An antibody Fv against mouse CEACAM5

The binder covers a beta sheet face and neighbouring loops on the Ig-like V-type domain of mouse CEACAM5, a cell adhesion molecule. This surface mixes exposed aliphatic and aromatic side chains with glutamines and several acidic residues.

Target sequence: GESVLLLVHNLPKNLQSLFWYKGVIAEEKSELIQHIIATSSSLPGPAHSGRETVYSNGSLLLQRVMQNDTGFYTLLTMSTDLKDEIAHVQLQ

Starting heavy and light chains: VH: QVQLVQSGAEVKKPGASVKVSCKGSGYNAEVSYIHWVRQAPGQRLEWIGEIIPLSGEAKYNQKFKGRVTLTVDISASTAYMELSSLRSEDTAVYYCARSIFHGELHIWGQGTLVTVSS VL: DVVMTQSPLSLPVTPGEPASISCRSSQSLQRIYGRNKLNWYLQKPGQSPQLLIYGASIRQSGVPDRFSGSGSGTDFTLKISRVEAEDVGVYYCMQGYEYPYTFGQGTKVEIK

Folding the sequences together gives this model.
């Protein structure tokens, strides 16, 4: 029932957008939310539950955490030159 | 830099096949789809299909009814589109493009002109 | 197949003035989770298409802010607030909602 903030360190400097996924594989059906740096706006994905907030620093706030929320989460970053990087974060 | 570089122009006769290559760099295959789109002279863009490089799984526009085959060579970072039983109406510029799972074609190759004439 | 219909098909413009292009789909492009699967591309003379707008309203990095997209469901609009000479070319809308992905007819923007 509490909120958890998932953090990723050392993000690329020239970010265009961020994508958070439930699990270790960044596939479309697992997308939680996309965040657009330039406008500070977010777009829900197929796995979005209404409990997710993404910040410009790349962190994901997940509200009302439940037992089935545990496991890995994947952050995909896309830079302004369209390079992408992947990081994984575990929620325990 | 993410780049898609395609093979050069082709001239073919009706009934032949053509195989266009698309070499990619600077992207993560785990999150990518490679799409193929064509444009006949003076016509709108037409989606041919897509392939997931990591798994090799492809989906096709039914309009091409088994004449198109999409493949990928992961070790060479190269996707291929082969179109068989060519007709004059297949004359077009063929593009590859990359998306990240959203039907949003962010990066496009330079295009490959395929001319089919008797 | 989802039919995408653009209007106008030809749009002569005076530099410095606004331009507007309409795109209508034969079915809603909005996913149940809220995202509109509508993109706008510009194909400049002799070039590959380039992405301008995705998600109906999100500007791709590097695209000038004079370009804006709006709309939801079946009706979408691309606006150029002040047309520049470099904006000439053919503009396409595209739906990424269901296979096969489909494009509009294109709108040719040219300087009059």
């Amino acid at each position: 029932g509490e909120s958890v903030l998932l953090l990723v360190h050392n993000l690329p400097k020239n970010l265009q957008s961020l994508f958070w996924y439930k699990g270790v594989i960044a596939e479309e059906k697992s997308e939680l939310i996309q965040h657009i740096i330039a406008t500070s706006s977010s777009l829900p994905g197929p796995a979005h539950s209404g409990r997710e907030t993404v910040y410009s620093n790349g962190s994901l706030l997940l509200q009302r955490v439940m037992q089935n929320d545990t496991g890995f989460y994947t952050l995909l970053t896309m830079s302004t030159d369209l390079k992408d990087e992947i990081a994984h974060v575990q929620l325990q | 830099q993410v780049q898609l570089v395609q093979s050069g122009a082709e001239v073919k006769k009706p009934g032949a096949s053509v195989k266009v290559s698309c070499k990619g760099s600077g992207y993560n295959a785990e999150v990518s789809y490679i799409h193929w789109v064509r444009q006949a002279p003076g016509q709108r863009l037409e989606w041919i299909g897509e392939i997931i490089p990591l798994s090799g799984e492809a989906k096709y526009n039914q309009k091409f009814k088994g004449r198109v085959t999409l493949t990928v060579d992961i070790s060479a970072s190269t996707a291929y589109m082969e179109l068989s039983s060519l007709r004059s109406e297949d004359t077009a510029v063929y593009y590859c493009a990359r998306s990240i799972f959203h039907g949003e074609l962010h990066i496009w190759g330079q295009g490959t002109l395929v001319t089919v004439s008797s | 197949d989802v039919v995408m219909t653009q209007s106008p098909l030809s749009l002569p413009v005076t530099p410095g003035e606004p331009a507007s292009i309409s795109c209508r789909s034969s079915q809603s492009l909005q996913r149940i989770y809220g995202r509109n699967k509508l993109n706008w591309y510009l194909q400049k003379p002799g070039q590959s298409p380039q992405l301008l707008i995705y998600g109906a309203s999100i500007r791709q990095s590097g695209v000038p802010d004079r370009f804006s997209g709006s709309g939801s469901g079946t009706d979408f609009t691309l606006k150029i607030s002040r047309v520049e000479a470099e904006d000439v070319g053919v503009y396409y809308c595209m739906q990424g909602y269901e296979y096969p992905y489909t494009f509009g007819q294109g709108t040719k923007v040219e300087i009059k």

Numbering runs sequentially along each chain and follows no antibody scheme. Every structure and outcome here is computed, so each is a plausible estimate rather than a measurement. Each step mutates the parent sequence, meaning the best design so far, and is compared with it.

1. Light Arg31 and Ile32, in CDR-L1, have no lasting contact with the target. What follows from mutating light arginine 31 to tyrosine and light isoleucine 32 to valine? Result: Computed binding goes up, and both mutations enter the parent sequence. Light Tyr31 lies against target Glu28 and Pro46, light Val32 also meets Pro46, and light Arg35 gains a hydrogen bond to the backbone of target Pro44. Aromatic rings often sit well on proline, which may explain the gain, though either mutation could contribute.

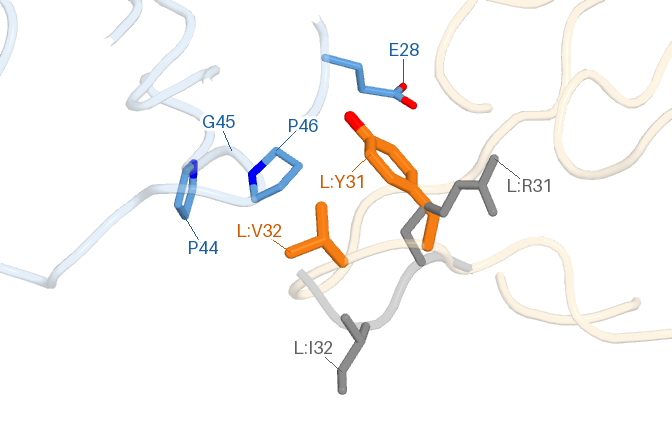
Light arginine 31 to tyrosine and isoleucine 32 to valine, with old side chains gray, new ones orange, and target residues, including Glu28 and Pro46, blue. Throughout, dashed lines are the polar contacts of just the one model drawn; some don't hold up in repeat predictions, and the text doesn't count them.

2. Heavy Val31 in CDR-H1 touches target Leu76, and heavy Ile107 in CDR-H3 touches target Leu82. How does the design fare with heavy valine 31 to isoleucine and heavy isoleucine 107 to valine? Result: It ranks about the same, and the parent sequence stays. Heavy Ile31 additionally reaches target Asp84 and Ile86, while heavy Val107 only grazes Leu82. The gain and loss may cancel.

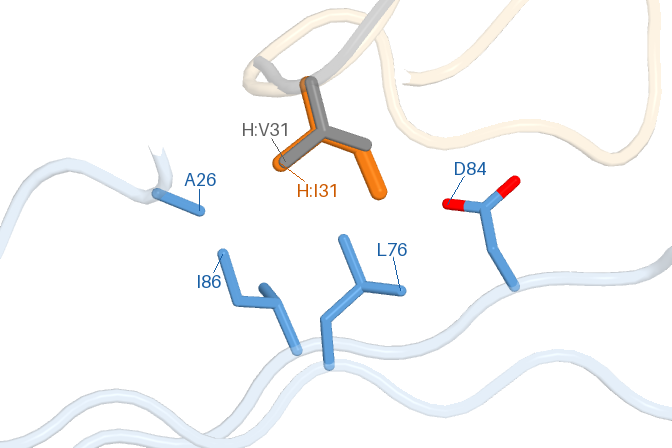
Heavy valine 31 to isoleucine, with target Leu76, Asp84 and Ile86.

3. Light Tyr31 rests on target Glu28 and Pro46, while light Tyr54, in the framework, brushes target Gln16, Gln34 and Ile36. What about light tyrosine 31 to tryptophan with light tyrosine 54 to leucine? Result: Computed binding goes down sharply. The tryptophan keeps the same partners, but the leucine makes no steady contact, and light Ser61 loses its backbone hydrogen bond to target Gln16. Light Tyr54 may support that region, although the bulkier ring at light 31 could also be responsible.

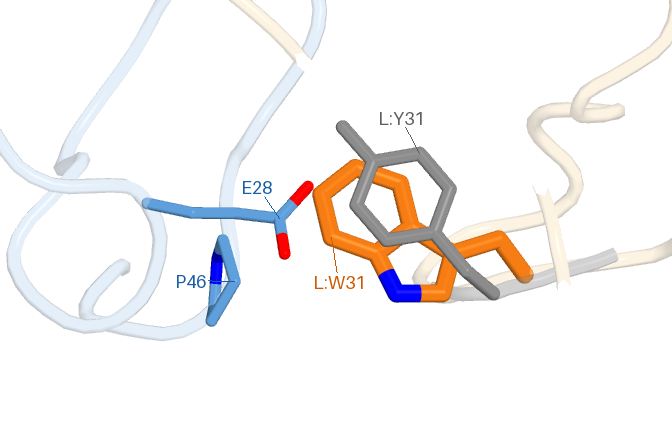
Light tyrosine 31 to tryptophan, with target Glu28 and Pro46.

4. In CDR-L1, light Val32 meets target Pro46, and light Lys37 forms a salt bridge with target Glu28. Do light valine 32 to isoleucine and light lysine 37 to tyrosine help or hurt? Result: They are expected to hurt. The isoleucine only skims target Pro44, the tyrosine finds no partner, and heavy Phe101 shifts from target Phe19 and Tyr21 to Glu28. Losing the charge pair is a likely cost.

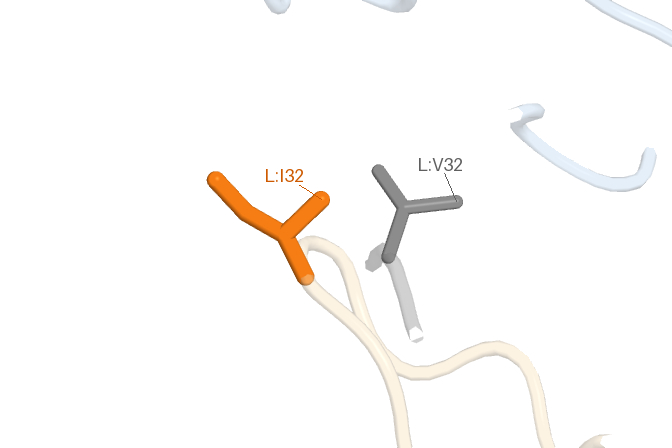
Light valine 32 to isoleucine, with no target residue near enough to draw.

5. Light Tyr33 in CDR-L1 leans on target Pro44, and light Tyr54 lightly meets target Gln16, Gln34 and Ile36. What comes of light tyrosine 33 to aspartate and light tyrosine 54 to isoleucine? Result: The variant ranks far lower, and its placement on the target is too uncertain to read contacts. Removing two rings while adding negative charge near an acidic surface may be the cause.

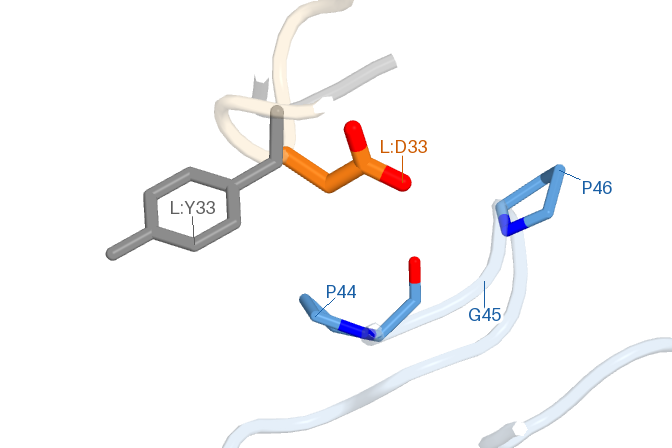
Light tyrosine 33 to aspartate, with target Pro44, Gly45 and Pro46.

6. Heavy Arg98 in CDR-H3 forms a salt bridge with target Asp84, and light Ser61 in CDR-L2 hydrogen bonds with target Gln16 and Thr80. What is the effect of heavy arginine 98 to glutamate and light serine 61 to asparagine? Result: The pair is predicted to be severely damaging, and no reliable complex emerges. The charge reversal probably sets acid against acid, and asparagine may crowd the serine's site.

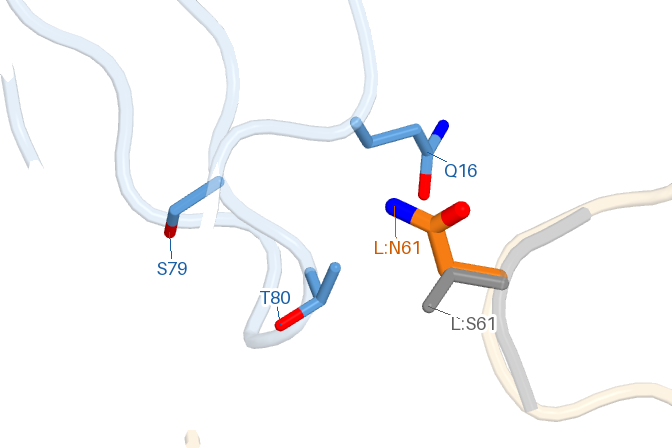
Light serine 61 to asparagine, with target Gln16, Ser79 and Thr80.

7. With light Val32 on target Pro46 and light Lys37 paired with target Glu28, how do light valine 32 to arginine and light lysine 37 to histidine perform? Result: Computed binding drops steeply. The arginine hydrogen bonds to the backbone of target His48, but the salt bridge disappears and heavy Phe101 shifts as in step 4. Histidine, shorter and mostly neutral, seems a poor substitute for this lysine.

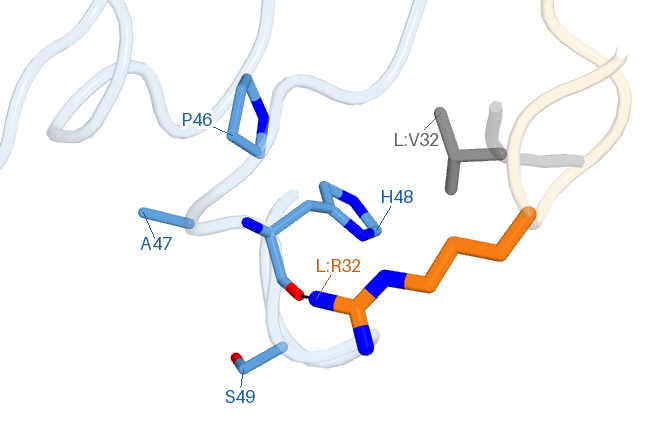
Light valine 32 to arginine, with target Pro46 and His48.

8. Light Tyr31 covers target Glu28 and Pro46, and light Gln60 in CDR-L2 hydrogen bonds to target Gln16. Where do light tyrosine 31 to lysine and light glutamine 60 to leucine leave the design? Result: It ranks much lower. The lysine holds no contact, the leucine merely brushes target Gln16 and Leu82, and light Val32 leaves Pro46. The starting arginine at light 31 also lacks a partner, suggesting that a nearby acid does not guarantee a salt bridge.

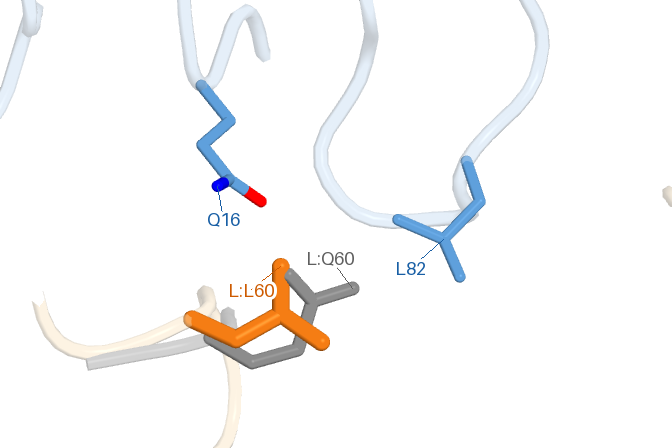
Light glutamine 60 to leucine, with target Gln16 and Leu82.

9. Light Arg35 in CDR-L1 pairs with target Glu31, hydrogen bonds to Gln34 and the Pro44 backbone, and lies along Leu43. Light Tyr31 still covers target Glu28 and Pro46. What happens with light tyrosine 31 to leucine and light arginine 35 to serine? Result: The mutations are expected to hurt greatly, and the binder cannot be placed with confidence. Serine has neither the reach nor the charge of arginine, so that network presumably collapses.

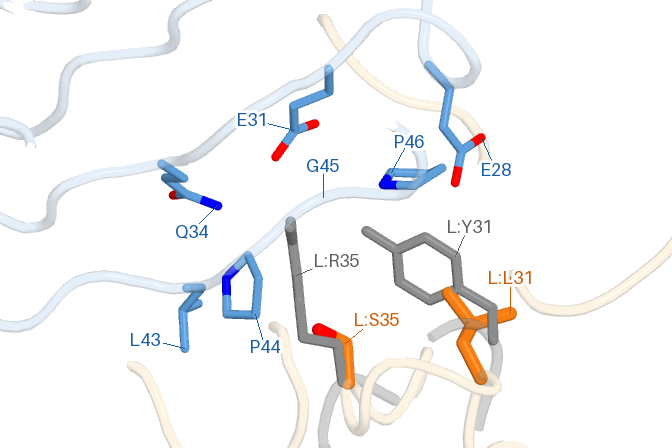
Light arginine 35 to serine and tyrosine 31 to leucine, with target Glu28, Glu31, Gln34 and Pro46.

10. Given light Tyr31 on target Glu28 and Pro46, and light Gln60 bonded to target Gln16, what of light tyrosine 31 to lysine with light glutamine 60 to serine? Result: Computed binding goes far down, with no dependable arrangement of the complex. The mutation shared with step 8 is the natural suspect, although both steps also remove the glutamine.

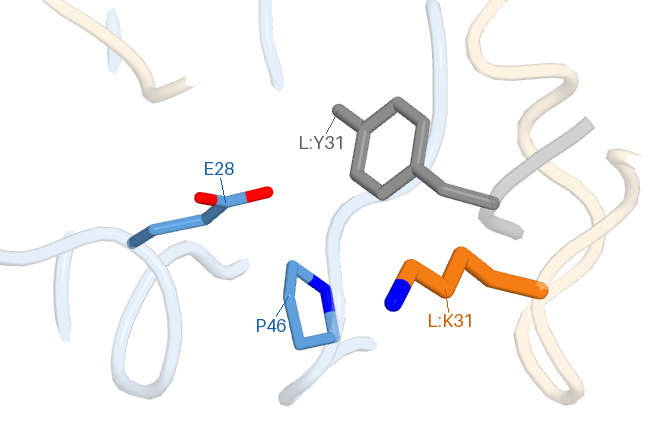
Light tyrosine 31 to lysine, with target Glu28 and Pro46.

11. Heavy Phe101 in CDR-H3 sits against target Phe19 and Tyr21, while light Tyr54 skims target Gln16, Gln34 and Ile36. How do heavy phenylalanine 101 to tyrosine and light tyrosine 54 to glutamine compare? Result: The variant ranks lower. Heavy Tyr101 keeps Phe19 and trades Tyr21 for a hydrogen bond to target Glu31. Light Gln54 makes only faint contact, and light Ser61 loses its bond to Gln16 as in step 3, so replacing the framework ring may be the cost.

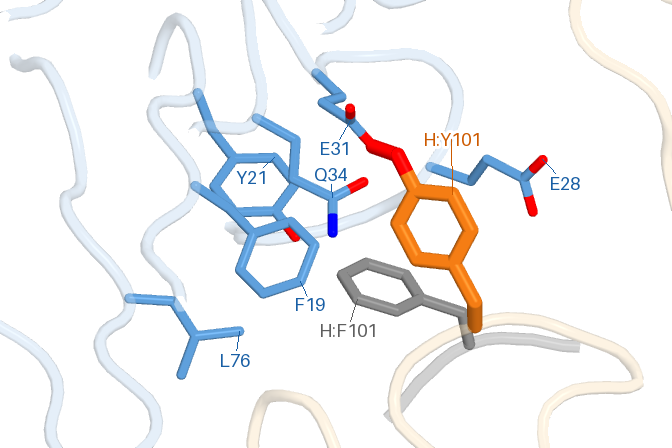
Heavy phenylalanine 101 to tyrosine, with target Phe19, Tyr21 and Glu31.

12. Light Arg35 and Lys37 form salt bridges with target Glu31 and Glu28, respectively. What do light arginine 35 to leucine and light lysine 37 to glutamate do? Result: They are predicted to be very damaging, and no trustworthy pose remains. Both target acids lose their positive partners, and the new glutamate probably adds repulsion.

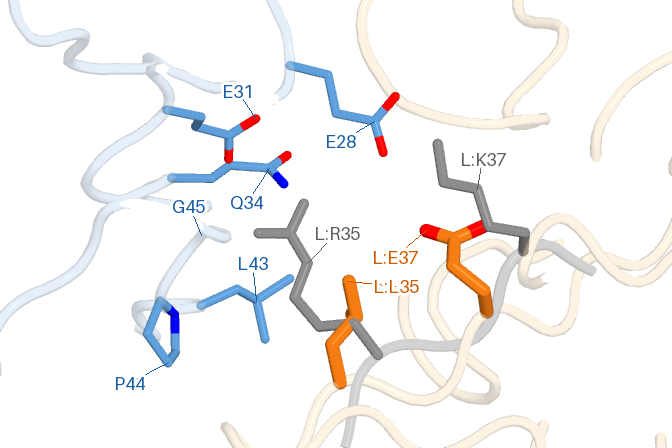
Light arginine 35 to leucine and lysine 37 to glutamate, with target Glu28, Glu31 and Gln34.

13. In CDR-H3, heavy Ile100 contacts target Leu76 and Met78, and heavy His106 also contacts Met78. What follows from heavy isoleucine 100 to threonine and heavy histidine 106 to serine? Result: The pair is predicted to be advantageous and joins the parent sequence. Both new residues touch the target only faintly. However, heavy His102 now meets target Phe19 and hydrogen bonds to Tyr21, while heavy Phe101 exchanges Phe19 for target Ala26. Smaller side chains may let the loop settle so that their neighbours fit better.

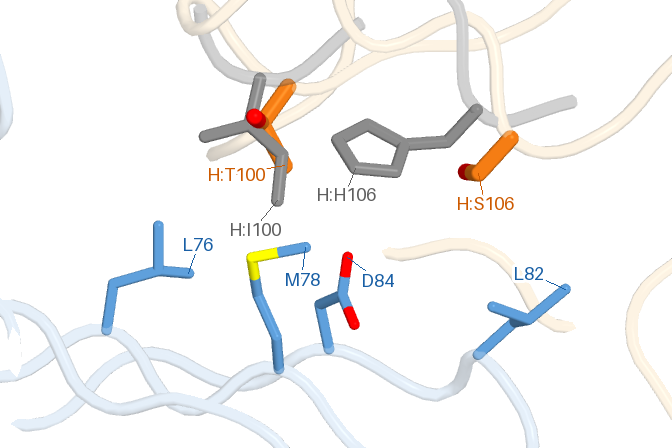
Heavy isoleucine 100 to threonine and histidine 106 to serine, with target Leu76, Met78, Leu82 and Asp84.

14. Heavy Phe101 now rests on target Tyr21 and Ala26, and light Gln60 only grazes target Gln16 and Leu82. What about heavy phenylalanine 101 to valine with light glutamine 60 to leucine? Result: The design ranks higher and becomes the parent sequence. Heavy Val101 fits against target Ala26 and Glu27, while light Leu60 stays peripheral. Heavy Thr100 and Ser106 close onto target Leu76 and Leu82, and light Tyr54 hydrogen bonds to target Gln34, suggesting a snugger overall fit. The same leucine appears in step 8, which points further to light Lys31 as the problem there.

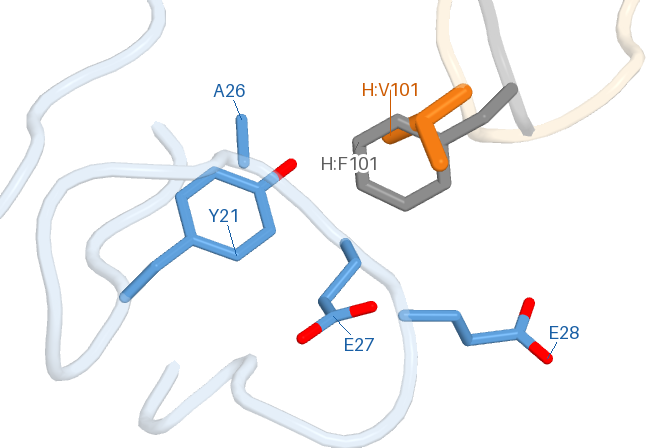
Heavy phenylalanine 101 to valine, with target Tyr21, Ala26 and Glu27.

15. Light Tyr54 bonds to target Gln34 and touches Met78, while light Leu60 brushes target Gln16 and Leu82. How does the design respond to light tyrosine 54 to lysine and light leucine 60 to tryptophan? Result: Computed binding falls a long way. The lysine keeps the hydrogen bond and the tryptophan covers Met78 and Leu82, but heavy Ser106 and His102 lose their packing against target Leu82 and Tyr21. The large ring may displace CDR-H3, or the tyrosine may be missed.

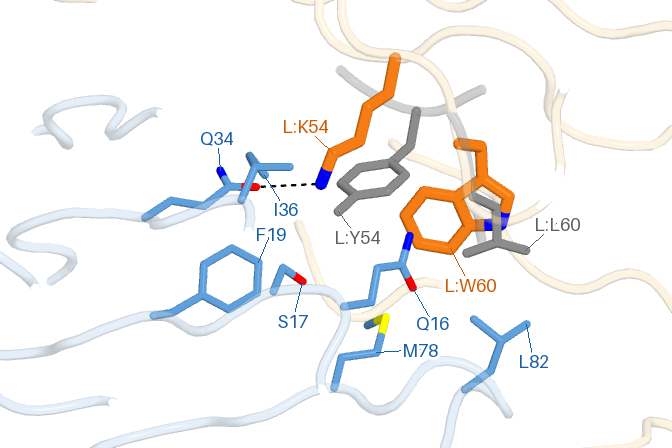
Light tyrosine 54 to lysine and leucine 60 to tryptophan, with target Gln34, Met78 and Leu82.

16. Heavy Val101 touches target Ala26 and Glu27, and heavy Ser106 touches target Leu82. Do heavy valine 101 to serine and heavy serine 106 to glycine help or hurt? Result: They are expected to hurt badly. Heavy Ser101 hydrogen bonds to the Ala26 backbone, but the glycine scarcely reaches Leu82, and heavy His102 no longer lies against target Tyr21. Trimming this far may remove useful packing and leave the loop too flexible.

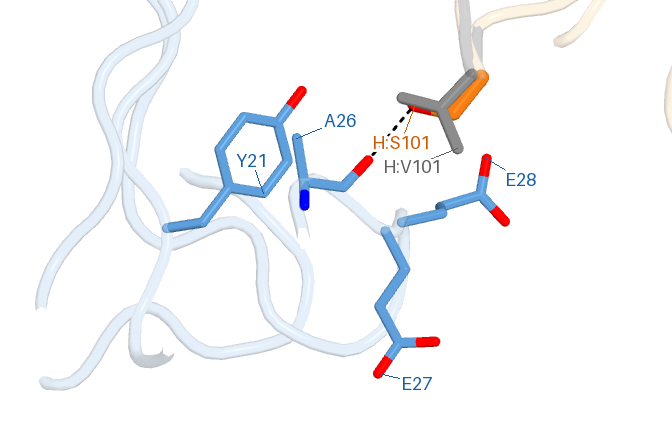
Heavy valine 101 to serine, with target Tyr21, Ala26 and Glu27.

17. Heavy Ile107 rests on target Leu82, and light Ser61 sits against target Gln16 and Thr80. What comes of heavy isoleucine 107 to tyrosine and light serine 61 to glutamine? Result: Computed binding goes down. The tyrosine hydrogen bonds to the target backbone from Ser79 to Leu82, while the glutamine retains a backbone bond to Gln16 but loses the serine's packing. Heavy Val101 and His102 lose packing against target Glu27 and Tyr21, so local gains may come at the expense of the wider fit.

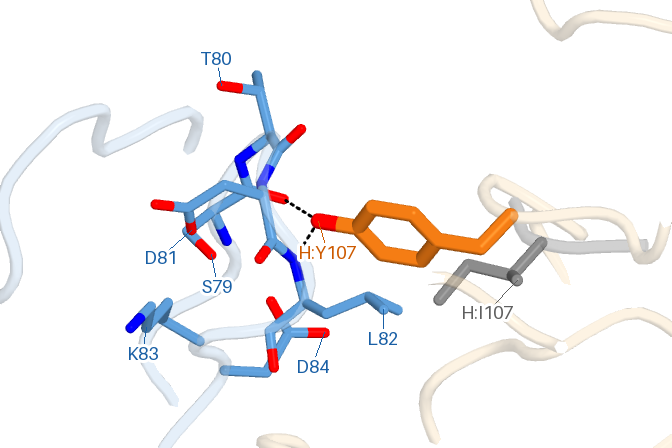
Heavy isoleucine 107 to tyrosine, with target Ser79 through Asp84.

18. Heavy Val101 meets target Ala26 and Glu27, and light Lys37 pairs with target Glu28. What happens with heavy valine 101 to histidine and light lysine 37 to tyrosine? Result: The variant ranks far lower. Heavy His101 takes over the packing and hydrogen bond at target Tyr21, and heavy His102 turns to target Glu31. Light Tyr37 hardly reaches Glu28, so the missing salt bridge again probably contributes.

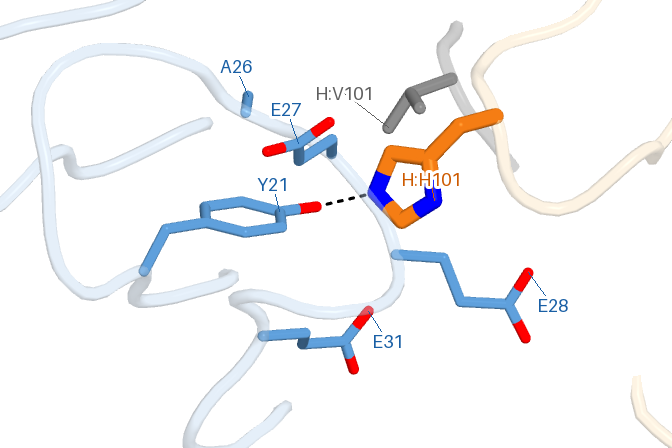
Heavy valine 101 to histidine, with target Tyr21, Glu27 and Glu28.

The best design is the one from step 14, which ranks far above the start and has a confidently predicted interface. It carries light Tyr31, Val32 and Leu60 with heavy Thr100, Val101 and Ser106.

Final sequences: VH: QVQLVQSGAEVKKPGASVKVSCKGSGYNAEVSYIHWVRQAPGQRLEWIGEIIPLSGEAKYNQKFKGRVTLTVDISASTAYMELSSLRSEDTAVYYCARSTVHGELSIWGQGTLVTVSS VL: DVVMTQSPLSLPVTPGEPASISCRSSQSLQYVYGRNKLNWYLQKPGQSPQLLIYGASIRLSGVPDRFSGSGSGTDFTLKISRVEAEDVGVYYCMQGYEYPYTFGQGTKVEIK

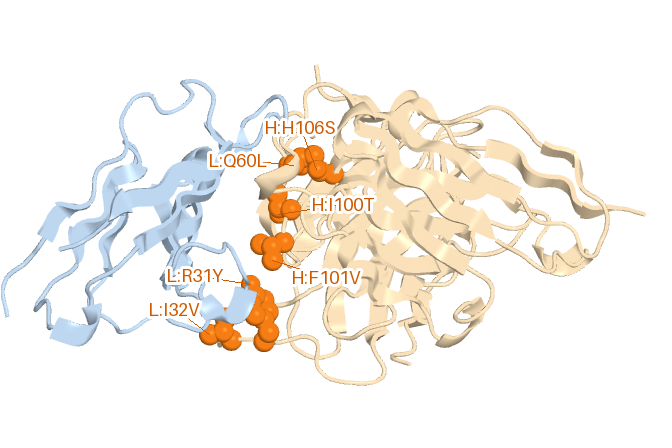
The final complex, with the target pale blue, the binder pale orange, and side chains that differ from the start as orange spheres.

What does this target want from a binder? Because the mutations come in pairs, preferences at single positions remain inferences. The predictions favor long, positive side chains facing its acids: light Arg35 at target Glu31, light Lys37 at target Glu28, and heavy Arg98 at target Asp84. They also favor tyrosine at light 31, over target Glu28 and Pro46, and at light 54, beside target Gln34 and Met78, with a small serine at light 61 against target Gln16 and Thr80.

In CDR-H3, they favor compact residues at heavy 100, 101 and 106, with heavy His102 seated on target Phe19 and Tyr21. Aliphatic side chains at heavy 31 and 107 cover target Leu76 and Leu82. The predictions argue against removing or reversing the positive charges, replacing those light tyrosines, paring heavy 101 and 106 down to serine and glycine, and adding bulk that wins local contacts while unseating heavy His102.